# Substitutions at the interface of a nanobody and an archaeal nucleotidyl transferase domain

The surface covered by the nanobody was made of strands, helices and adjoining loops, with hydrophobic side chains lying among aspartates and asparagines. It belonged to a polymerase nucleotidyl transferase domain-containing protein from a Candidatus Woesearchaeota archaeon. All structures, and all effects of substitutions on binding, were computed rather than measured.

Target sequence: MKMPTEKENEALLLIFKDFSSDYNANSISKKLNITPRGSLKILNSLYSEKTLVRKKLGKAIFYKVDFEDNYAKKLVETLLIKESKEKTARWLHEFGGLAETAQIVLIYGSTVRNYDKAKDIDLLVIIEKERYKEVKKFIDEKNNISYKPIHPLIMTLSDLEKNLKNKNPAMINAIRESYVLHGHDKMIEVVKNVTSF

Starting nanobody: QVKLQESGGGLVQPGESLTLSCAVSVRNFGFYVMGWYRQAPGKQREMVASIISSSRAEYLDSVKGRFTVSRDNTKNTVKLQMNSLKPEDTAIYYCNAAPMSSIGGDNYWGQGTQVTVSS

The two are predicted to dock like this:
């Protein structure tokens, strides 16, 4: 078994986060700025290792993450953890206290694109409803001392899945551009539950 | 600080059209389900239309095919195009912003705009 290349990891993570888009060799080549032949090689490699599934629709072949394969799920989880350590180490530390009360914590929006120019800190916090007061209190206390306002969007797992199944553009864009601070395995389960072939 | 302002109501004859507009001042407008509700005298308020996106809109059965809801997330506006108006459509029409969360979020309502279709 070969470890995936960096471009293979990029493709897999793109397909995972942008789960509402239909990806084929051509669209992957455009997103990754590589040749269509290189894109096909990457996708075939990931398919042969059972990290992707594929479906032929007309003349085109489309790919999704193979959520039935344990290796694929663990690879995606590892990639999500790695990117958060590399890109959001500060926020992992600052919001680490939510790990005791939240099922999933995401940071998204302008904060992750360009912090210095961002006016706000955008969090998506997934909880069981009984945790609302604890989570609200934690975030309010952080907001009292934060240089930039923290704007939490707080919802249940059921709320998140419903919004993604309903194809809310703001929610889909938030997930596409997010980093997972907590709950990587549960976020993978959410994407599995809202992804269809 | 959250404000929803309806406009475009008025008195019309049956078969005519009106366009209702709602200007919305709320943070993260795209994370709200926007809707139009109406309430006629002596009746309960009912949902007329709701919209998540241009491809996800729902309508009261009696207005399907006559009314079209739309939203512009760049201008924070919601519109209701009402065609082939009937006297039964006479009501105060309210703009609504509903949270996409079942917990911790508030519904916001406008003050309403009167639509009267003469009999």
């Amino acid at each position: 078994m070969k470890m995936p290349t960096e471009k293979e990891n990029e493709a897999l993570l793109l397909i995972f986060k942008d789960f509402s888009s239909d990806y084929n060799a051509n669209s992957i080549s455009k997103k990754l700025n590589i040749t269509p032949r290189g894109s096909l090689k990457i996708l075939n490699s990931l398919y042969s290792e059972k990290t992707l599934v594929r479906k032929k629709l007309g003349k085109a072949i489309f790919y999704k993450v193979d959520f039935e394969d344990n290796y694929a799920k663990k690879l995606v989880e590892t990639l999500l953890i790695k990117e958060s350590k590399e890109k959001t180490a500060r926020w992992l530390h600052e919001f680490g206290g939510l790990a005791e009360t939240a099922q999933i914590v995401l940071i998204y929006g302008s904060t992750v694109r360009n912090y210095d120019k961002a006016k706000d800190i955008d969090l998506l916090v997934i909880i069981e409803k009984e945790r609302y007061k604890e989570v609200k209190k934690f975030i309010d206390e952080k907001n009292n001392i934060s240089y930039k306002p923290i704007h939490p969007l707080i919802m249940t797992l059921s709320d998140l899945e419903k919004n993604l199944k309903n194809k809310n553009p703001a929610m889909i864009n938030a997930i596409r551009e997010s980093y997972v601070l907590h709950g990587h395995d549960k976020m993978i389960e959410v994407v599995k539950n809202v992804t269809s072939f | 600080q959250v404000k929803l302002q309806e406009s475009g109501g008025g008195l019309v004859q049956p078969g005519e059209s009106l366009t209702l507009s709602c200007a919305v001042s709320v943070r993260n407008f795209g994370f709200y389900v926007m809707g139009w509700y109406r309430q006629a005298p002596g009746k309960q308020r009912e949902m007329v239309a709701s919209i998540i996106s241009s491809s996800r809109a729902e309508y009261l059965d009696s207005v399907k095919g006559r009314f079209t809801v739309s939203r512009d997330n760049t201008k924070n506006t919601v519109k209701l195009q009402m065609n082939s108006l009937k006297p039964e459509d006479t009501a105060i029409y309210y703009c609504n912003a509903a949270p996409m969360s079942s917990i911790g979020g508030d519904n916001y309502w406008g003050q309403g705009t009167q639509v009267t279709v003469s009999s």

Numbering ran sequentially along each chain, following no antibody scheme. In CDR1 of the starting binder, Arg27 formed salt bridges with target Asp120 and Asp122, and Phe31 lay against a largely hydrophobic patch. CDR2 met the target around Asn166 to Pro169, while CDR3 reached target Ile127, Lys129 and residues between Ile154 and Asn168. Each design was made from, and compared with, the best sequence so far, called the template.

(1) Phe31Ile/Ser101Ala/Gly104Asn scored far below the starting sequence. In the template, Phe31 rested against target Tyr108, Leu153, Ala170 and Met171, and Ser101 hydrogen-bonded to target Asp159 and the Ile154 backbone. The substitutions removed both the aromatic ring and the hydroxyl, but the binder could not be placed reliably, and no single change could be blamed.

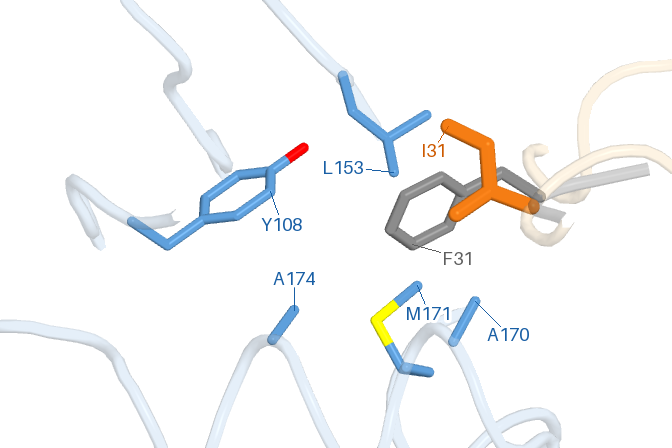
Phe31Ile is shown with the old side chain in gray, the new one in orange, and target Tyr108, Leu153, Ala170, Met171 and Ala174 in blue. The close-ups each come from a single predicted structure, whose polar contacts are dashed; some don't hold up in repeat predictions, and the text doesn't count them.

(2) Gly104Ser was predicted to be helpful and entered the template. Glycine had only grazed target Tyr132, whereas serine sat against both Tyr132 and Ile154. The small side chain probably filled space left vacant beside CDR3, enough to outweigh the loss of the hydrogen bond from binder Ser101 to target Asp159.

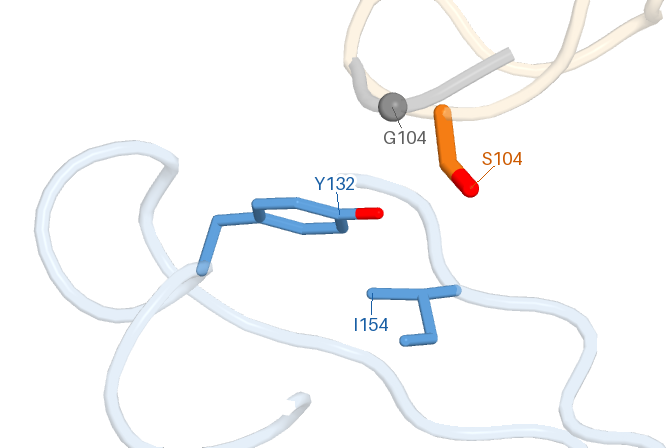
Gly104Ser is shown beside target Tyr132 and Ile154.

(3) Met100Val came out ahead in the prediction and was carried forward. Methionine had touched target Asn163 and Asn168, with its backbone hydrogen-bonded to Asn163; valine retained only the packing against Asn163. In CDR2, however, Ser53 exchanged contact with target Pro169 for a bond to the Asn166 backbone, and binder Arg56 moved its bond from that backbone to the side chain. The shorter residue may have let CDR2 settle more favorably.

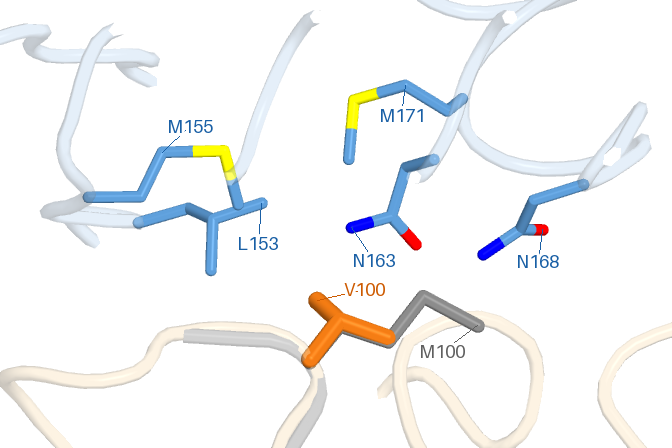
Met100Val is shown among target Leu153, Met155, Asn163, Asn168 and Met171.

(4) Ser102Thr was predicted to be harmless but brought no advantage, so the template kept serine. Both residues hydrogen-bonded to target Asp159 through backbone and side chain. Threonine, with its extra methyl group, also packed against the aspartate, which apparently added little.

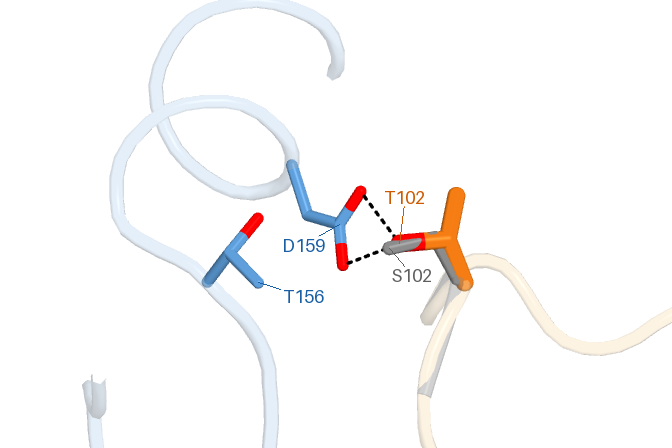
Ser102Thr is shown with target Thr156 and Asp159.

(5) Ser55Gly/Val100Met/Ser104Asp was inferior by the score. Asp104 gained a hydrogen bond to target Tyr132 and Met100 reached target Met155, while Gly55 lost a faint contact with target Lys167. Binder Ser53 and Arg56 no longer bonded to target Asn166, and Ser53 replaced Gly30 in bonding to target Asn168. Reversing the earlier valine substitution plausibly contributed, although its share was not isolated.

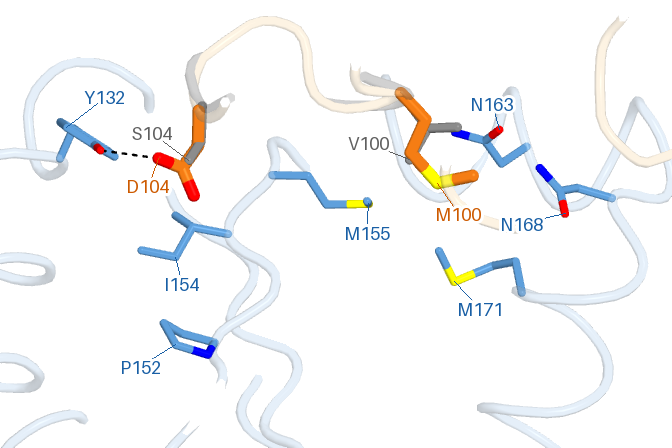
Val100Met/Ser104Asp is shown with target residues including Tyr132, Ile154, Met155 and Asn163.

(6) Gly105Asp was computed to be unfavorable. Neither residue at this CDR3 position held a lasting contact with the target, so the effect was probably indirect. Among other shifts, binder Ser104 left target Tyr132 and binder Ser53 lost its bond to the target Asn166 backbone. Glycine may have allowed a loop shape less accessible to aspartate.

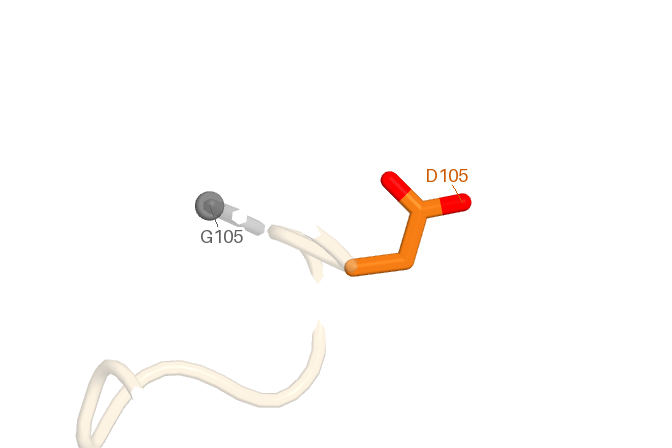
Gly105Asp is shown with the old binder laid onto the new pose and no target residue near enough to draw.

(7) Ile52Leu/Ser53Ala/Ser102Thr scored above the template and replaced it. Leu52 lay against target Asn166 as isoleucine had. Ala53 gave up the hydrogen bond to that residue's backbone, but binder Ser54 took it over, while binder Arg56 largely withdrew. Thr102 again added packing against target Asp159. Since Ser102Thr alone had been neutral, the gain probably involved the CDR2 substitutions, though neither could be credited separately.

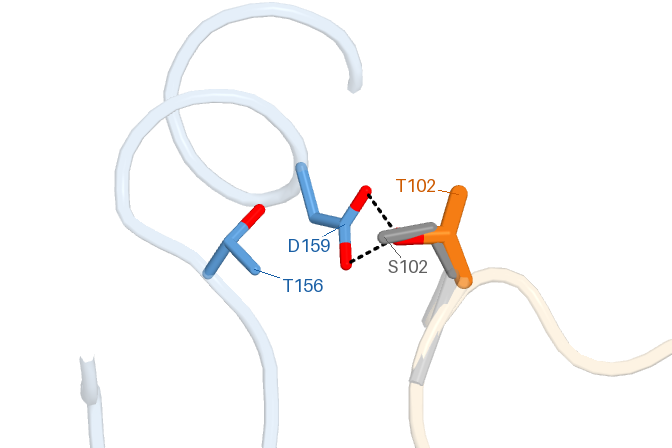
Ser102Thr is shown next to target Thr156 and Asp159.

(8) Val100Asn/Ile103His/Ser104Val came out far behind in the prediction. Ile103 had nestled among target Ile127, Lys129, Ile154, Met155 and Thr156, whereas histidine found no stable partner. Asn100 shifted to target Asp159, Val104 moved to target Lys129 and Thr156, and binder Ser101 lost its hold on target Ile154 and Met155. CDR3 appeared to have slipped from its seat, perhaps for want of the aliphatic side chain at 103.

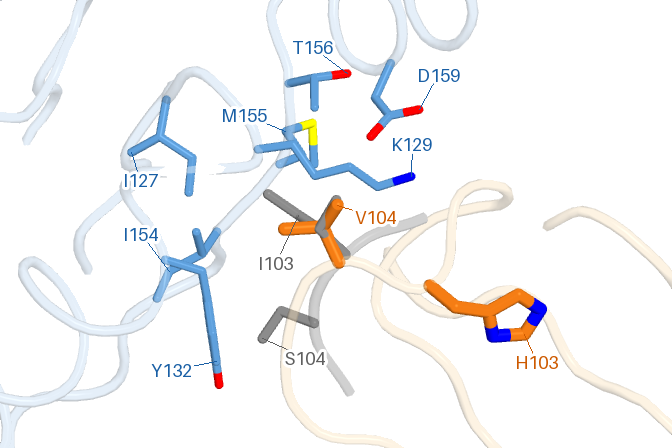
Ile103His/Ser104Val is shown with target residues including Ile127, Lys129, Tyr132, Ile154 and Thr156.

(9) Thr102Val was predicted to be harmful. Valine has nearly the shape of threonine, and it preserved both the packing and the backbone hydrogen bond to target Asp159, but it could not make the side-chain bond. Together with the equivalence of serine and threonine, this suggested that a hydroxyl facing the carboxylate was the useful feature.

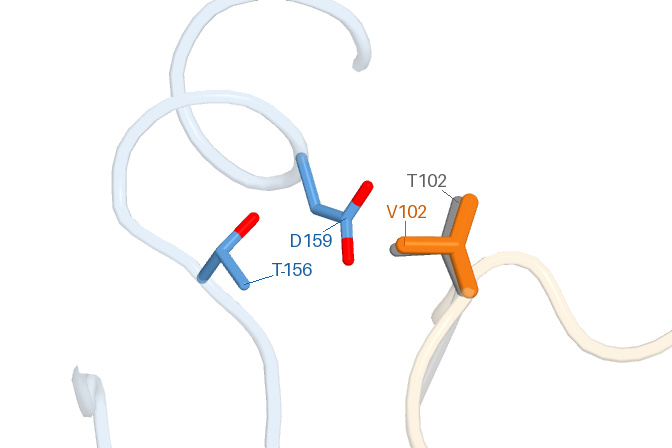
Thr102Val is shown beside target Thr156 and Asp159.

(10) Gly30Met/Phe31Arg/Ile103Tyr was far inferior by the score. No dependable model of the complex emerged, leaving the new contacts unknown. The design altered a glycine whose backbone had bonded to target Asn168, put a charge where Phe31 had met a hydrophobic patch, and enlarged the closely surrounded residue at 103. Any of these could have been responsible.

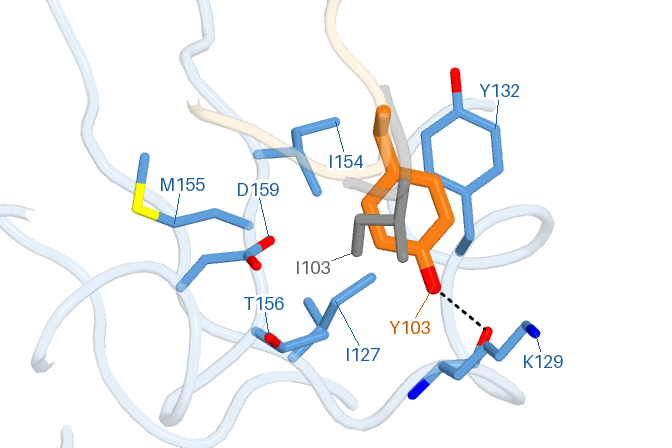
Ile103Tyr is shown with target residues including Ile127, Lys129, Ile154, Met155 and Thr156.

(11) Phe31Leu/Arg56Pro/Ser104Leu was computed to be strongly unfavorable. Leu31 retained target Leu153, Ala170 and Met171 but not Tyr108, and Leu104 retained target Tyr132 but not Ile154. Pro56 made no lasting contact. The whole binder shifted, separating its Gly30 from target Asn168 and its Leu52 and Ser54 from target Asn166. The missing ring, the constraint of proline and the added bulk at 104 were all possible causes.

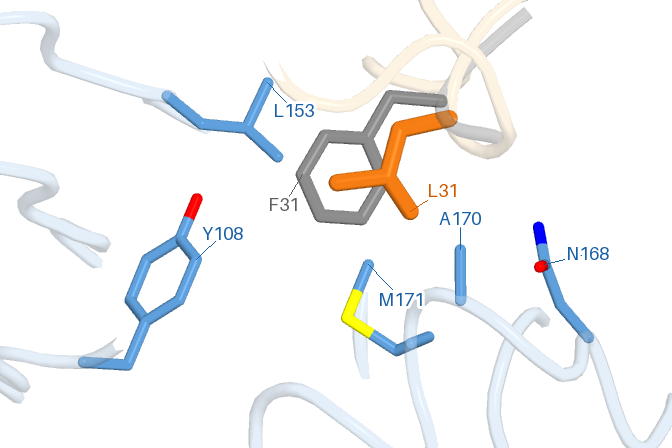
Phe31Leu is shown among target Tyr108, Leu153, Asn168, Ala170 and Met171.

(12) Asn28Tyr/Ser101Asn/Ser104Met scored far below the template. Tyr28 gained a hydrogen bond to target Asp122 and contact with His151, Asn101 kept the interactions of serine, and Met104 additionally reached target Leu153. Against this, binder Leu52 left target Asn166, and binder Ile103 traded target Ile154 for Tyr132. The contacts did not readily explain so large a decline.

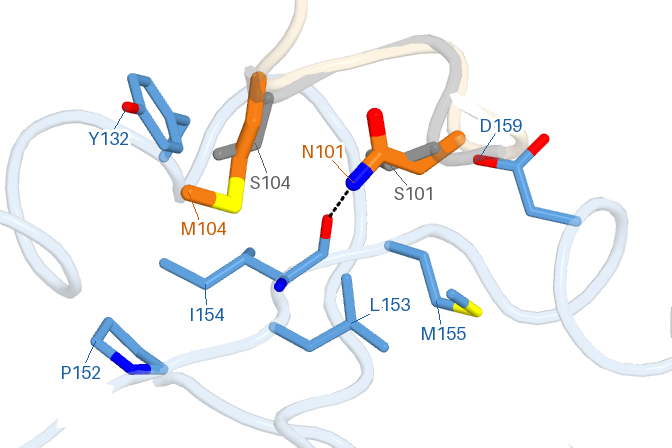
Ser101Asn/Ser104Met is shown with target residues including Tyr132, Leu153, Ile154 and Met155.

(13) With Asn28Pro, the design came out behind in the prediction. Asparagine had merely brushed target Tyr108, so little was lost directly. The neighboring binder Arg27, however, lost its salt bridge to target Asp122 and its packing against His151. Proline restricts the backbone and may have bent CDR1 enough to misplace the arginine.

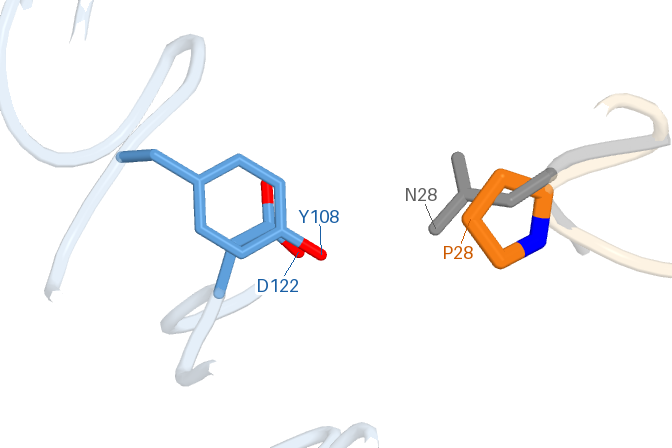
Asn28Pro is shown with target Tyr108 and Asp122.

(14) Ile103Lys was predicted to be very harmful. Lysine touched only target Lys129 and Tyr132, abandoning Ile127, Ile154, Met155 and Thr156, and binder Ser104 lost its packing as well. This single substitution isolated the importance of position 103. A charged, flexible chain was probably ill suited to a largely nonpolar site already bordered by a lysine.

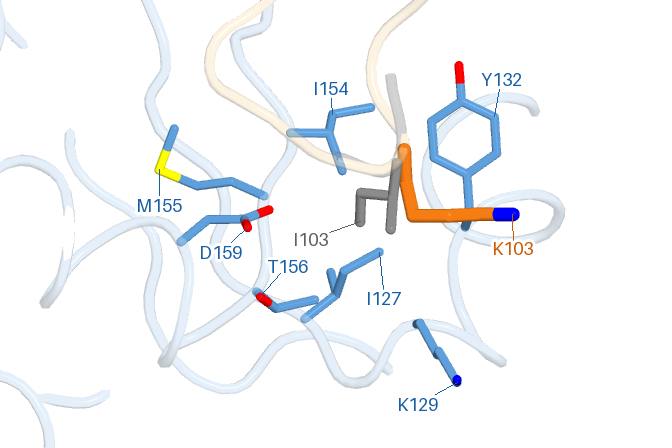
Ile103Lys is shown with target residues including Ile127, Lys129, Tyr132, Ile154 and Met155.

(15) Arg27Tyr scored about level with the template and was not adopted. Tyrosine replaced the salt bridges to target Asp120 and Asp122 with hydrogen bonds and stayed against His151, while binder Arg56 regained a bond to target Asn166. A positive charge thus seemed dispensable at this acidic edge when a large hydrogen-bond donor took its place.

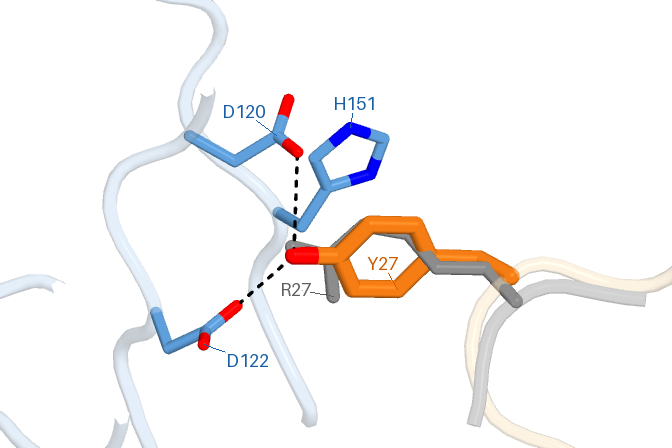
Arg27Tyr is shown facing target Asp120, Asp122 and His151.

(16) Ser101Arg was far inferior to the template by the score. Serine had bonded to the target Ile154 backbone and lain against Met155. Arginine instead lay by target Asp159 and Asn163, close to the like charge of Lys162. Binder Thr102 lost its backbone bond to target Asp159, and binder Leu52 and Ser54 released target Asn166. The side chain was probably too large for the serine site, with repulsion perhaps adding to the cost.

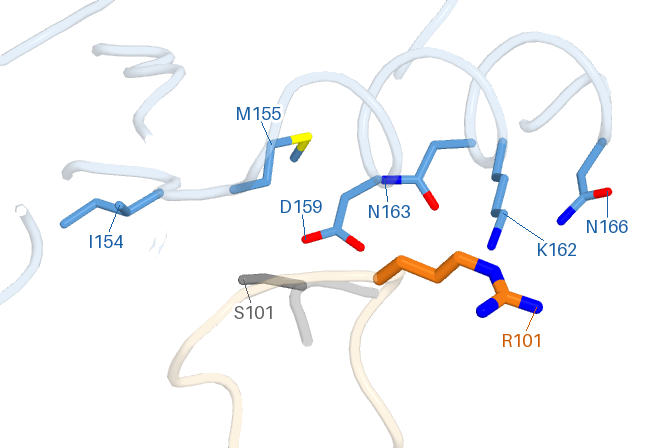
Ser101Arg is shown with target residues including Ile154, Met155, Asp159 and Lys162.

(17) Ser101Asn, on its own, was computed to be highly unfavorable. Asparagine left target Ile154 and Met155 for Asp159, Lys162 and Asn163, and the same Thr102 and CDR2 contacts disappeared as with arginine. New hydrogen bonds, to target Asn163 and between the backbones of binder Ile103 and target Ile154, did not compensate. Because asparagine is neutral, size seemed the shared difficulty, and it may also have burdened design 12.

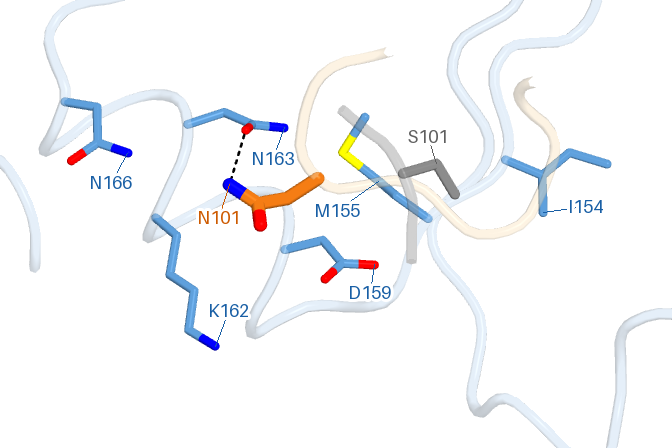
Ser101Asn is shown with target residues including Ile154, Asp159, Lys162 and Asn163.

(18) Ser54Asn/Ile103Tyr/Ser104Tyr scored below the template. Asn54 preserved the bond to the target Asn166 backbone, although binder Leu52 and Thr102 lost their packing. Tyr103 kept only target Lys129 and Thr156, while Tyr104 spread over target Ile127, Tyr132, Ile154 and Met155 and bonded to the Lys129 backbone. The ring at 104 may have partly compensated by covering surface vacated by the isoleucine.

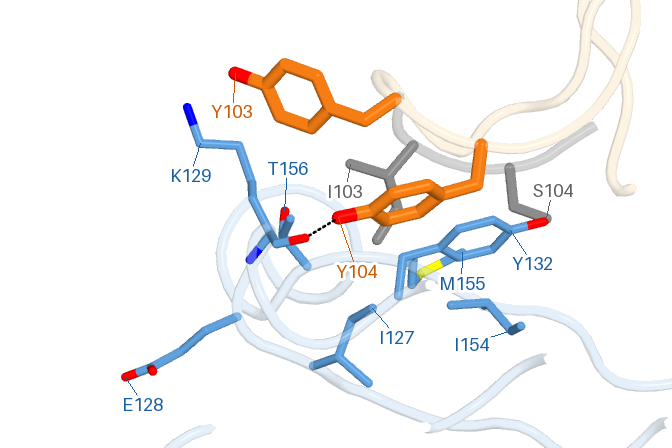
Ile103Tyr/Ser104Tyr is shown with target residues including Ile127, Lys129, Tyr132, Ile154 and Met155.

The best sequence overall was design 7, which carried Ile52Leu/Ser53Ala/Met100Val/Ser102Thr/Gly104Ser relative to the start. It came out far ahead of the starting nanobody in the prediction, and its interface was modelled with confidence.

Final nanobody: QVKLQESGGGLVQPGESLTLSCAVSVRNFGFYVMGWYRQAPGKQREMVASILASSRAEYLDSVKGRFTVSRDNTKNTVKLQMNSLKPEDTAIYYCNAAPVSTISGDNYWGQGTQVTVSS

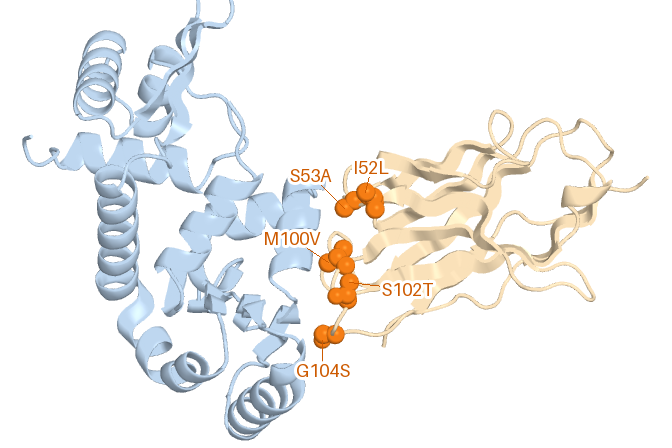
The whole final complex is shown with the target in pale blue, the binder in pale orange and the side chains that differ from the start as orange spheres.

Taken together, the predictions favored a binder with a closely fitted CDR3. This meant a branched aliphatic isoleucine at 103 against target Ile127, Ile154 and Met155, a small serine at 101 bonding to the target backbone, and a hydroxyl at 102 for target Asp159. Valine was preferred to methionine at 100, and serine to glycine at 104. In CDR2, contact with target Asn166 and a bond to its backbone accompanied the better designs. In CDR1, either arginine or tyrosine at 27 served the target aspartates, and Phe31 appeared worth keeping on the hydrophobic patch, although it was never changed alone.

The predictions disfavored larger residues at binder position 101, lysine at 103, loss of the hydroxyl at 102, proline at 28 and aspartate at 105. Aromatic residues at 103 also fared poorly, though they were tried only in combination. New contacts generally did not pay when they came with the displacement of CDR3 or the loosening of CDR2.